# Reading a nanobody's interface with a VRR-NUC domain-containing protein

Target, a VRR-NUC domain-containing protein: MDEESRIERHLRVSVKKMGGMAVKFTSPGLDGVPDRIVLLPGRKIAFVELKAPGKKPRPLQEKRMRQLMSLGFPVYVIDGVEQIGGVLDEICAT

Starting nanobody, numbered sequentially along its chain: QVQLQESGGGLVQPGGSLRLSCAASGSTSSINSMGWYRQVPGKERELVATILRNGRTRFADSARGRFTISRGNAKNTVYLQMNNLKPEDTAVYYCWSIVRGPVYYFTWGQGTQVTVSS

Predicted starting complex, target first:
């Protein structure tokens, strides 16, 4: 199992324990969208891009994520399992 | 860009205390949350504590009641006060921050060693 897949599993499990859903996000008509949507109770929502450790989003992915950020939807890049808790703490506080 | 530098690690006896510091430099106005994680060799990294931009804090079960996290006046420095230390607290402690750039992303420091041993 590669590290990106391990991060995905930990994210999904952690979000489920909080009563939420971490689901795959796809948009056939729009390239470069983030990998996941995180939904938590209380109408909390964020987009998450998962990367192997040290990898960065490609330019098209960055463009799409900036578009989402400009609309007011938070977008996080996660490249390590240890980052999941802090990201979820932030999402819960919105 | 935000750079993080930890300090305050060292050797301490069980029951003792240490205060870790994390100084942020660079584009510090972009810092959102900060916190600490730790890693014991051969084990997975563990979130220890989070301090949010609004000052609210969160702690892992293993740290609750023994550790406190705070920000300095300028909010560019984060402290982890660790009390009643136990041998199982021995680890490399890393400061982390969530930073607003084009998206929110993590940055972290190089780590500081904490050793709890008689």

All the structures and binding effects described here are computed predictions, not measurements.

## CDR1 and CDR3, one position at a time

Is the S33Q mutant a stronger binder?

Prediction: No, it's weaker. In CDR1, S33 hydrogen-bonds to the target's helical E90 through both backbone and side chain. Glutamine keeps a side-chain bond and reaches the backbone of the target's G86, but its own backbone bond disappears. The nanobody's N32 also loses its bond to E90, and framework R45 its salt bridge to the target's E82. The longer side chain may shift the fit, at a cost that new contacts elsewhere don't repay.

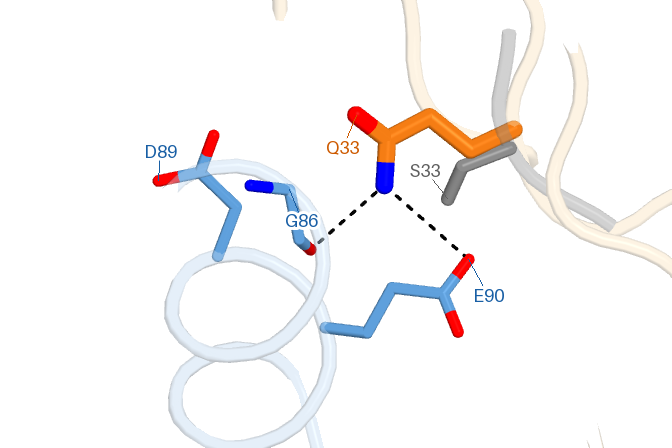
S33Q beside G86, D89 and E90, with the old side chain gray, the new one orange and the target's residues blue. Only one of the repeated predictions is pictured each time, with dashes for its possible hydrogen bonds; some don't hold up in repeat predictions, and the text doesn't count them.

What's the binding verdict on I98G?

Prediction: Unfavorable, with much weaker binding. I98 in CDR3 rests against the target's Y76, V87 and E90, spanning a strand and a helix. With glycine, no reliable complex emerges, probably because a hydrophobic filler is gone and the loop is floppier.

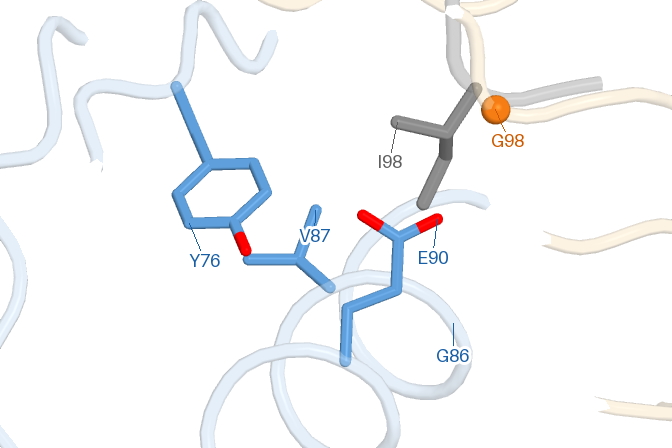
I98G with the target's Y76, G86, V87 and E90.

What's Y105F likely to do to binding?

Prediction: Likely nothing. Either ring at this CDR3 position only grazes the target's V77, so the tyrosine hydroxyl seems dispensable. The starting sequence remains the best design so far.

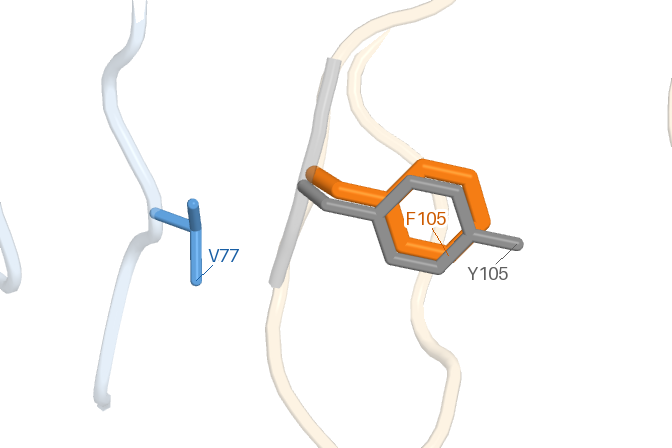
Y105F near the target's V77.

Does S33H improve binding, or is it a liability?

Prediction: It's a major liability. The mutant can't be placed on the target with confidence. A rigid ring may be too bulky where serine fits closely against the target's E90.

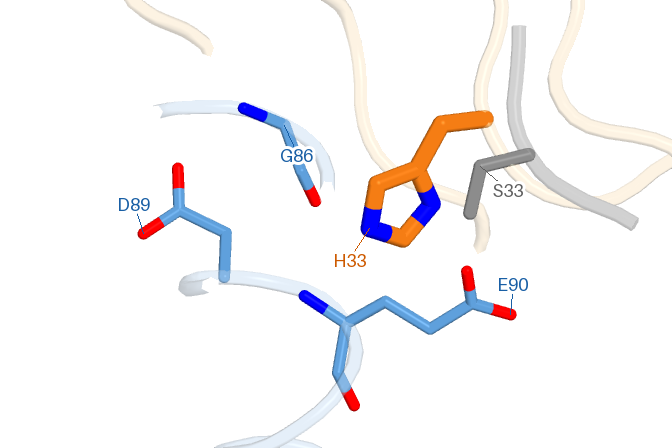
S33H with the target's G86, D89 and E90.

## Across the helices and the strand

Is the mutant with S33P, R58I, I98V and Y104L a stronger binder?

Prediction: No, it's far weaker, with no dependable binding mode. Proline lacks the backbone NH and hydroxyl that serine can offer the target's E90, and isoleucine removes a CDR2 positive charge beside the target's D89. Valine shortens the filler at 98. Leucine replaces CDR3's Y104, which lies against the target's M69, P74, V75 and Y76 while its backbone pairs with V75 and V77. Any of these could contribute.

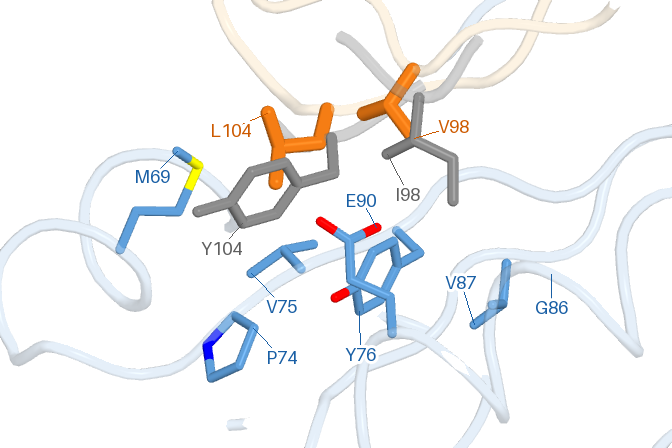
Y104L and I98V with the target's M69, P74, V75, Y76, V87 and E90.

What's the verdict on N32A, R58T, P102L and Y104R together?

Prediction: Strongly unfavorable, and the complex is too uncertain to read. Alanine can't make N32's side-chain bond to the target's E90, threonine drops the charge near D89, and leucine replaces a CDR3 proline that touches the target's R66. Arginine at 104 brings charge to a largely hydrophobic patch, a plausible problem that this mutant doesn't isolate.

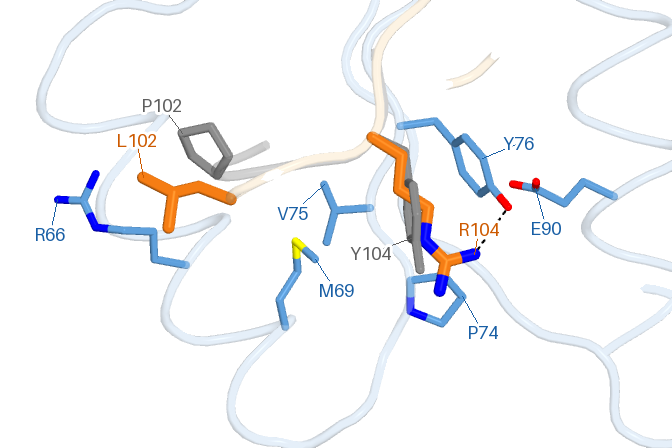
Y104R and P102L with the target's R66, M69, P74, V75 and Y76.

What are N32R, S33D, L52G and P102V likely to do to binding?

Prediction: Likely diminish it greatly. R32 forms a salt bridge with the target's E90, but D33 puts a negative charge beside that same glutamate. In CDR2, glycine gives up L52's contact with the target's D89 and E90, while the nanobody's T50 loses D89 and its L47 loses G85. V102 still meets the target's R66. Repulsion and lost packing probably outweigh the gains.

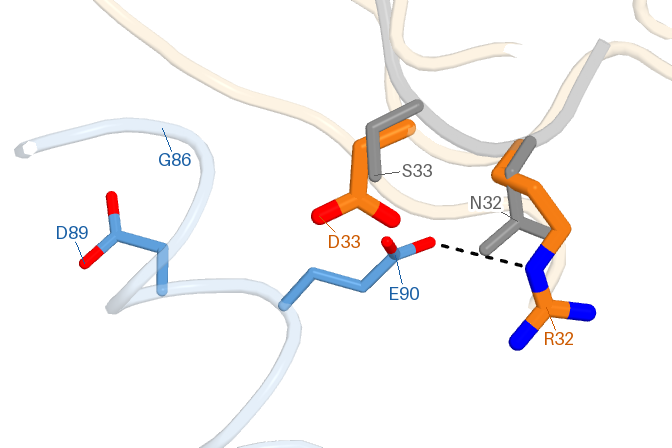
S33D and N32R with the target's G86, D89 and E90.

Do L52A, I98V, Y104G and F106W improve binding, or are they a liability?

Prediction: They're a severe liability, leaving no trustworthy complex. Hydrophobic side chains shrink at 52, 98 and 104, while CDR3's F106, which touches the target's Q83, grows. Lost packing is a reasonable explanation, though the blame can't be divided.

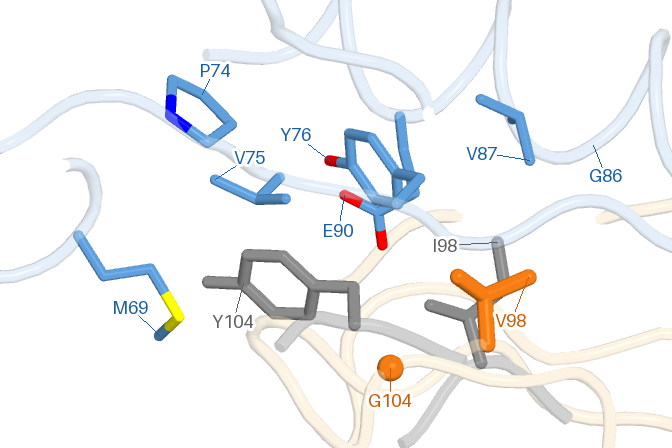
Y104G and I98V with the target's M69, P74, V75, Y76, V87 and E90.

Is the mutant with N32A, L52N, R100Y and Y104V a stronger binder?

Prediction: No, it's much weaker, and its placement is unresolved. The mutations remove a hydrogen-bonding group near the target's E90, make position 52 polar and replace both R100 and Y104, the CDR3 residues touching the target's M69. Valine may be too short to cover tyrosine's patch.

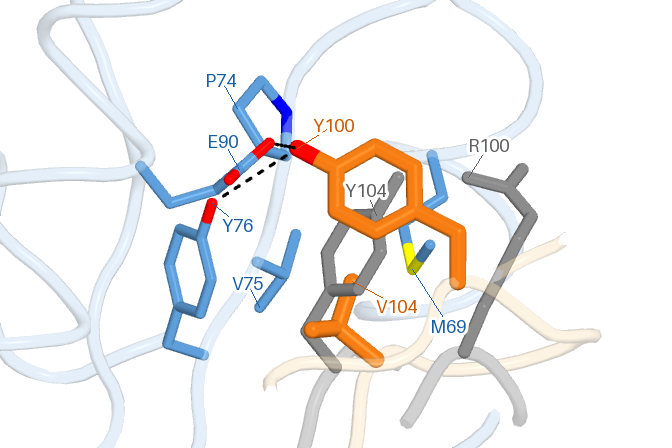
Y104V and R100Y with the target's M69, P74, V75 and Y76.

What's the verdict on P102A, Y104F, Y105G and F106Y, all in CDR3?

Prediction: Unfavorable, with far weaker binding. A102 still touches the target's R66. F104 keeps the backbone pairing and most of the packing, except with the target's V75. G105 loses a marginal contact, and Y106 adds hydrogen bonds to the backbone of the target's Q83 and V87. These contacts don't explain so large a drop; losing a proline and gaining a glycine might loosen the loop.

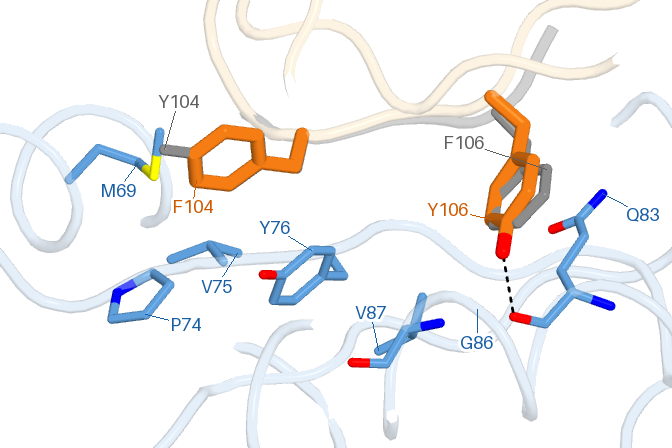
Y104F and F106Y with the target's M69, P74, V75, Y76, Q83 and V87.

What are S33A, L52S, R58H and P102L likely to do to binding?

Prediction: Likely diminish it. A33 keeps the backbone bond to the target's E90 but has no hydroxyl to offer. S52 and H58 only skim the target's E90 and D89, respectively, while L102 maintains contact with R66. The nanobody appears to sit in place with a looser hold on the acidic helix.

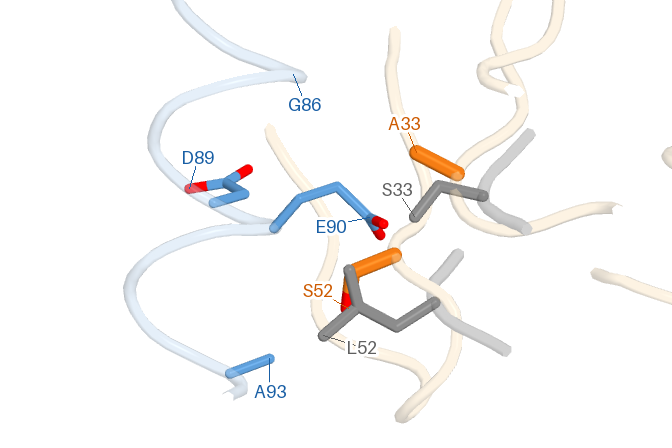
S33A and L52S with the target's G86, D89, E90 and A93.

Do L52W, R58I, I98L and Y104I improve binding, or are they a liability?

Prediction: They're a serious liability, and no convincing complex forms. All the new residues are hydrophobic, but they change the shapes that meet the target's helix and strand and remove the charge beside its D89. Hydrophobicity alone seems insufficient.

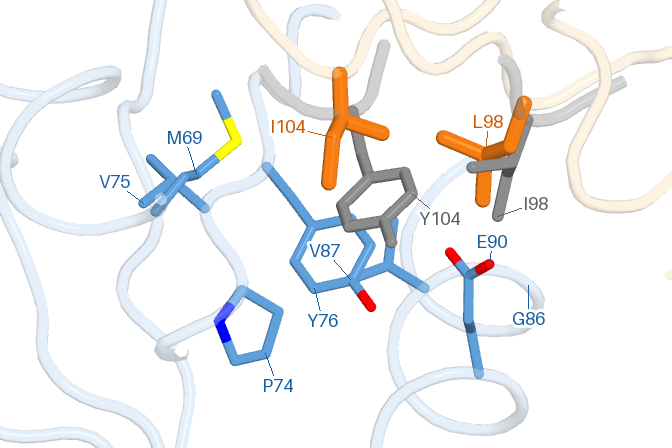
Y104I and I98L with the target's M69, P74, V75, Y76, V87 and E90.

## CDR3 around the target's M69

Is the Y104M mutant a stronger binder?

Prediction: No, it binds about as well. Methionine loses the target's P74 but keeps M69, V75, Y76 and the backbone pairing with V75 and V77. A long, flexible, nonpolar side chain can apparently stand in for the ring.

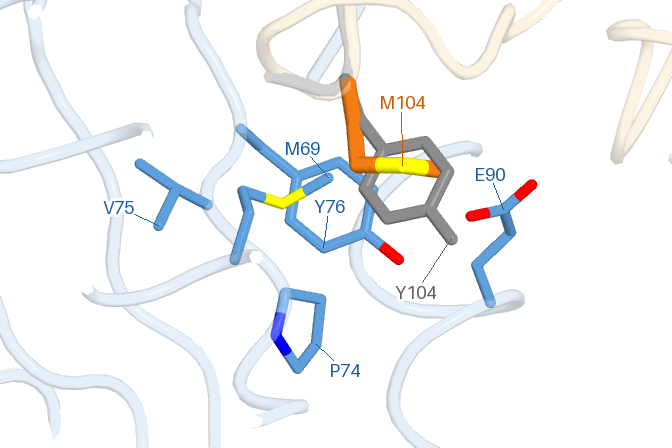
Y104M with the target's M69, P74, V75 and Y76.

What's the binding verdict on R100K?

Prediction: Indifferent, with no real change. Lysine leans against the target's M69 as arginine does, suggesting that their shared hydrocarbon stem makes the contact.

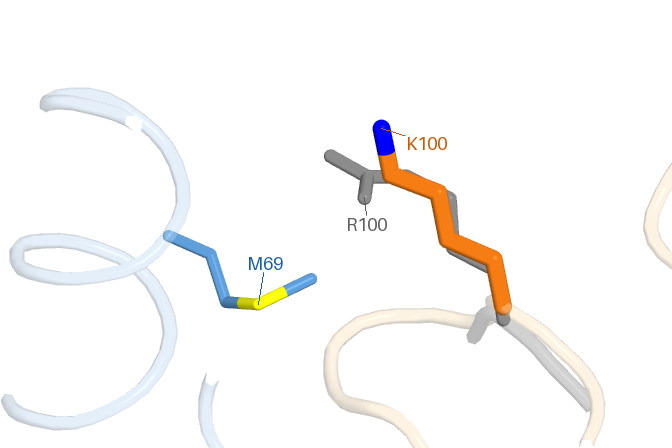
R100K beside the target's M69.

What's Y104N likely to do to binding?

Prediction: Likely diminish it sharply. Asparagine preserves the backbone pairing, but its side chain meets only the target's Y76. The nanobody's R100 also loses M69, and N32 its bond to E90. Set beside methionine, this suggests that strand pairing needs nonpolar packing to support it. The starting sequence is still the best design so far.

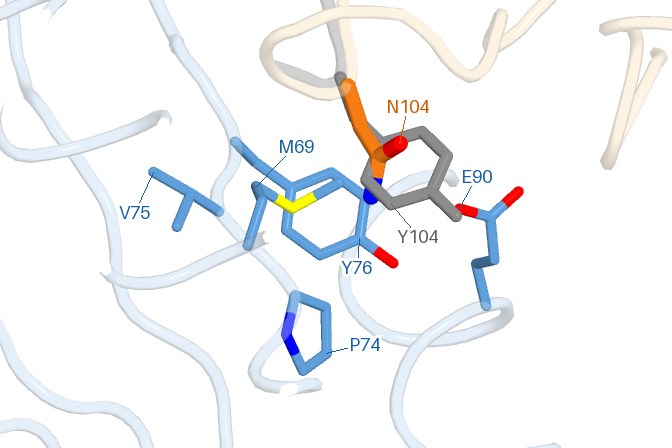
Y104N with the target's M69, P74, V75 and Y76.

## Around the target's D89 and E90

Does L52F improve binding, or is it a liability?

Prediction: It improves binding. Phenylalanine keeps leucine's contacts with the target's D89 and E90 and extends to A93. In the framework, Y37 gains hydrogen bonds to the backbone of the target's E82 and G86, and R45 gains a backbone hydrogen bond to E82. The ring probably covers more of the helix and seats it better. L52F is carried forward into the best design so far.

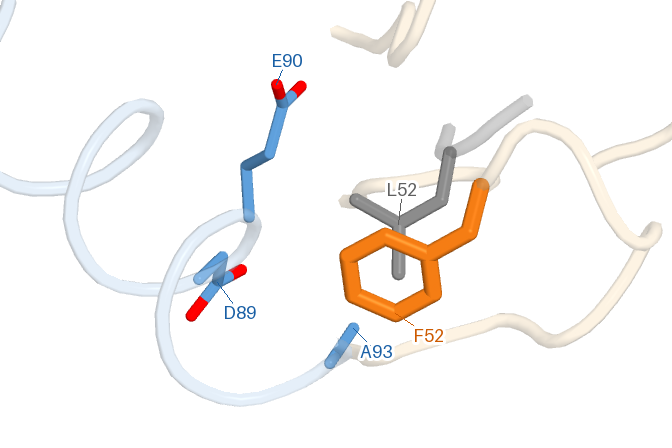
L52F with the target's D89, E90 and A93.

Is the mutant that adds N32H, R58K, P102V and Y105R a stronger binder?

Prediction: Yes, it's stronger. H32 preserves the hydrogen bond to the target's E90, and K58 keeps the salt bridge to D89 that arginine makes in the L52F design. V102 still touches the target's R66, and R105 settles against V77, which tyrosine only grazed. Meanwhile, the nanobody's F52 loses contact with E90 and I98 with Y76. The closer contact at 105 may help, but no mutation can be credited alone. All four are carried forward.

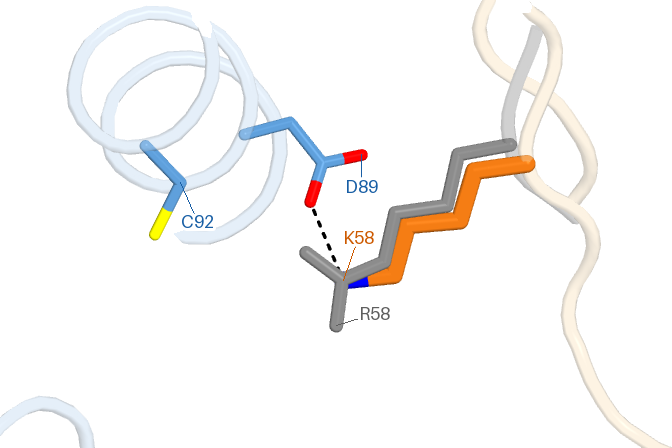
R58K with the target's D89 and C92.

What's the verdict on adding S33R?

Prediction: Unfavorable, with much weaker binding. Arginine forms a salt bridge with the target's E90 and bonds to the backbone of G86, but serine's hydrogen bonds to E90 vanish. Framework Y37 loses its bond to G86, and R45 loses its backbone bond and packing with the target's E82. As with glutamine and histidine, size is the likely trouble, even with a complementary charge. S33 stays.

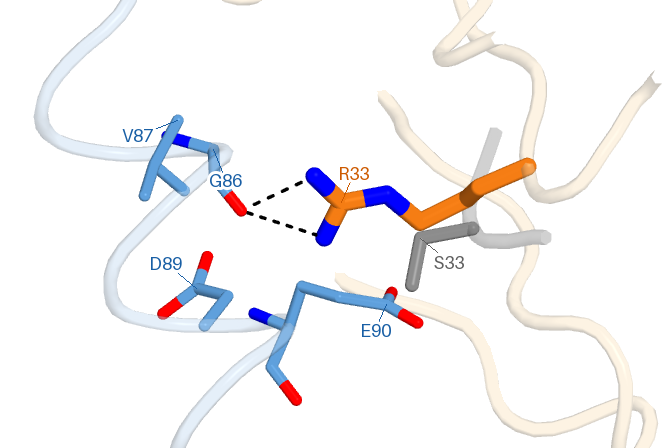
S33R with the target's G86, V87, D89 and E90.

## What this target wants from a binder

The best design overall carries N32H, L52F, R58K, P102V and Y105R. It is predicted to bind far better than the start, with a confidently modelled interface.

Final sequence: QVQLQESGGGLVQPGGSLRLSCAASGSTSSIHSMGWYRQVPGKERELVATIFRNGRTKFADSARGRFTISRGNAKNTVYLQMNNLKPEDTAVYYCWSIVRGVVYRFTWGQGTQVTVSS

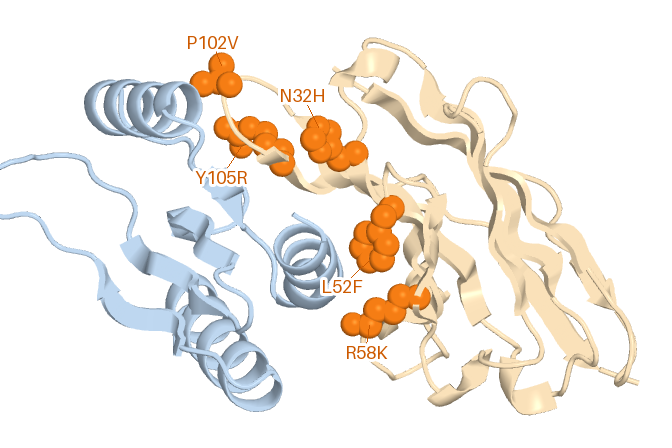
The final complex, with the target pale blue, the nanobody pale orange and side chains that differ from the start as orange spheres.

Along the target's acidic helix, the predictions favor a small hydrogen-bonding serine at nanobody position 33, facing E90, and phenylalanine at 52, covering D89 and A93. The best design also has a hydrogen-bonding residue at 32 and a positive charge at 58, though neither position is changed alone. The nanobody's Y37, R45, L47, T50 and W96 line the same helix and are never varied.

In CDR3, the predictions favor isoleucine at 98, against the target's V87, and tyrosine or methionine at 104, covering M69, V75 and Y76 while the backbone pairs with the strand. There is more freedom at 100, which accepts lysine, and apparently at 102 and 105, where the best design has valine and arginine.

They argue against bulk at 33, glycine at 98 and a short polar residue at 104. Negative charge beside the target's E90 and small residues at 52 also look unwise, although that evidence comes only from combined mutations. A new salt bridge or hydrogen bond is no guarantee of a predicted gain when the surrounding fit suffers.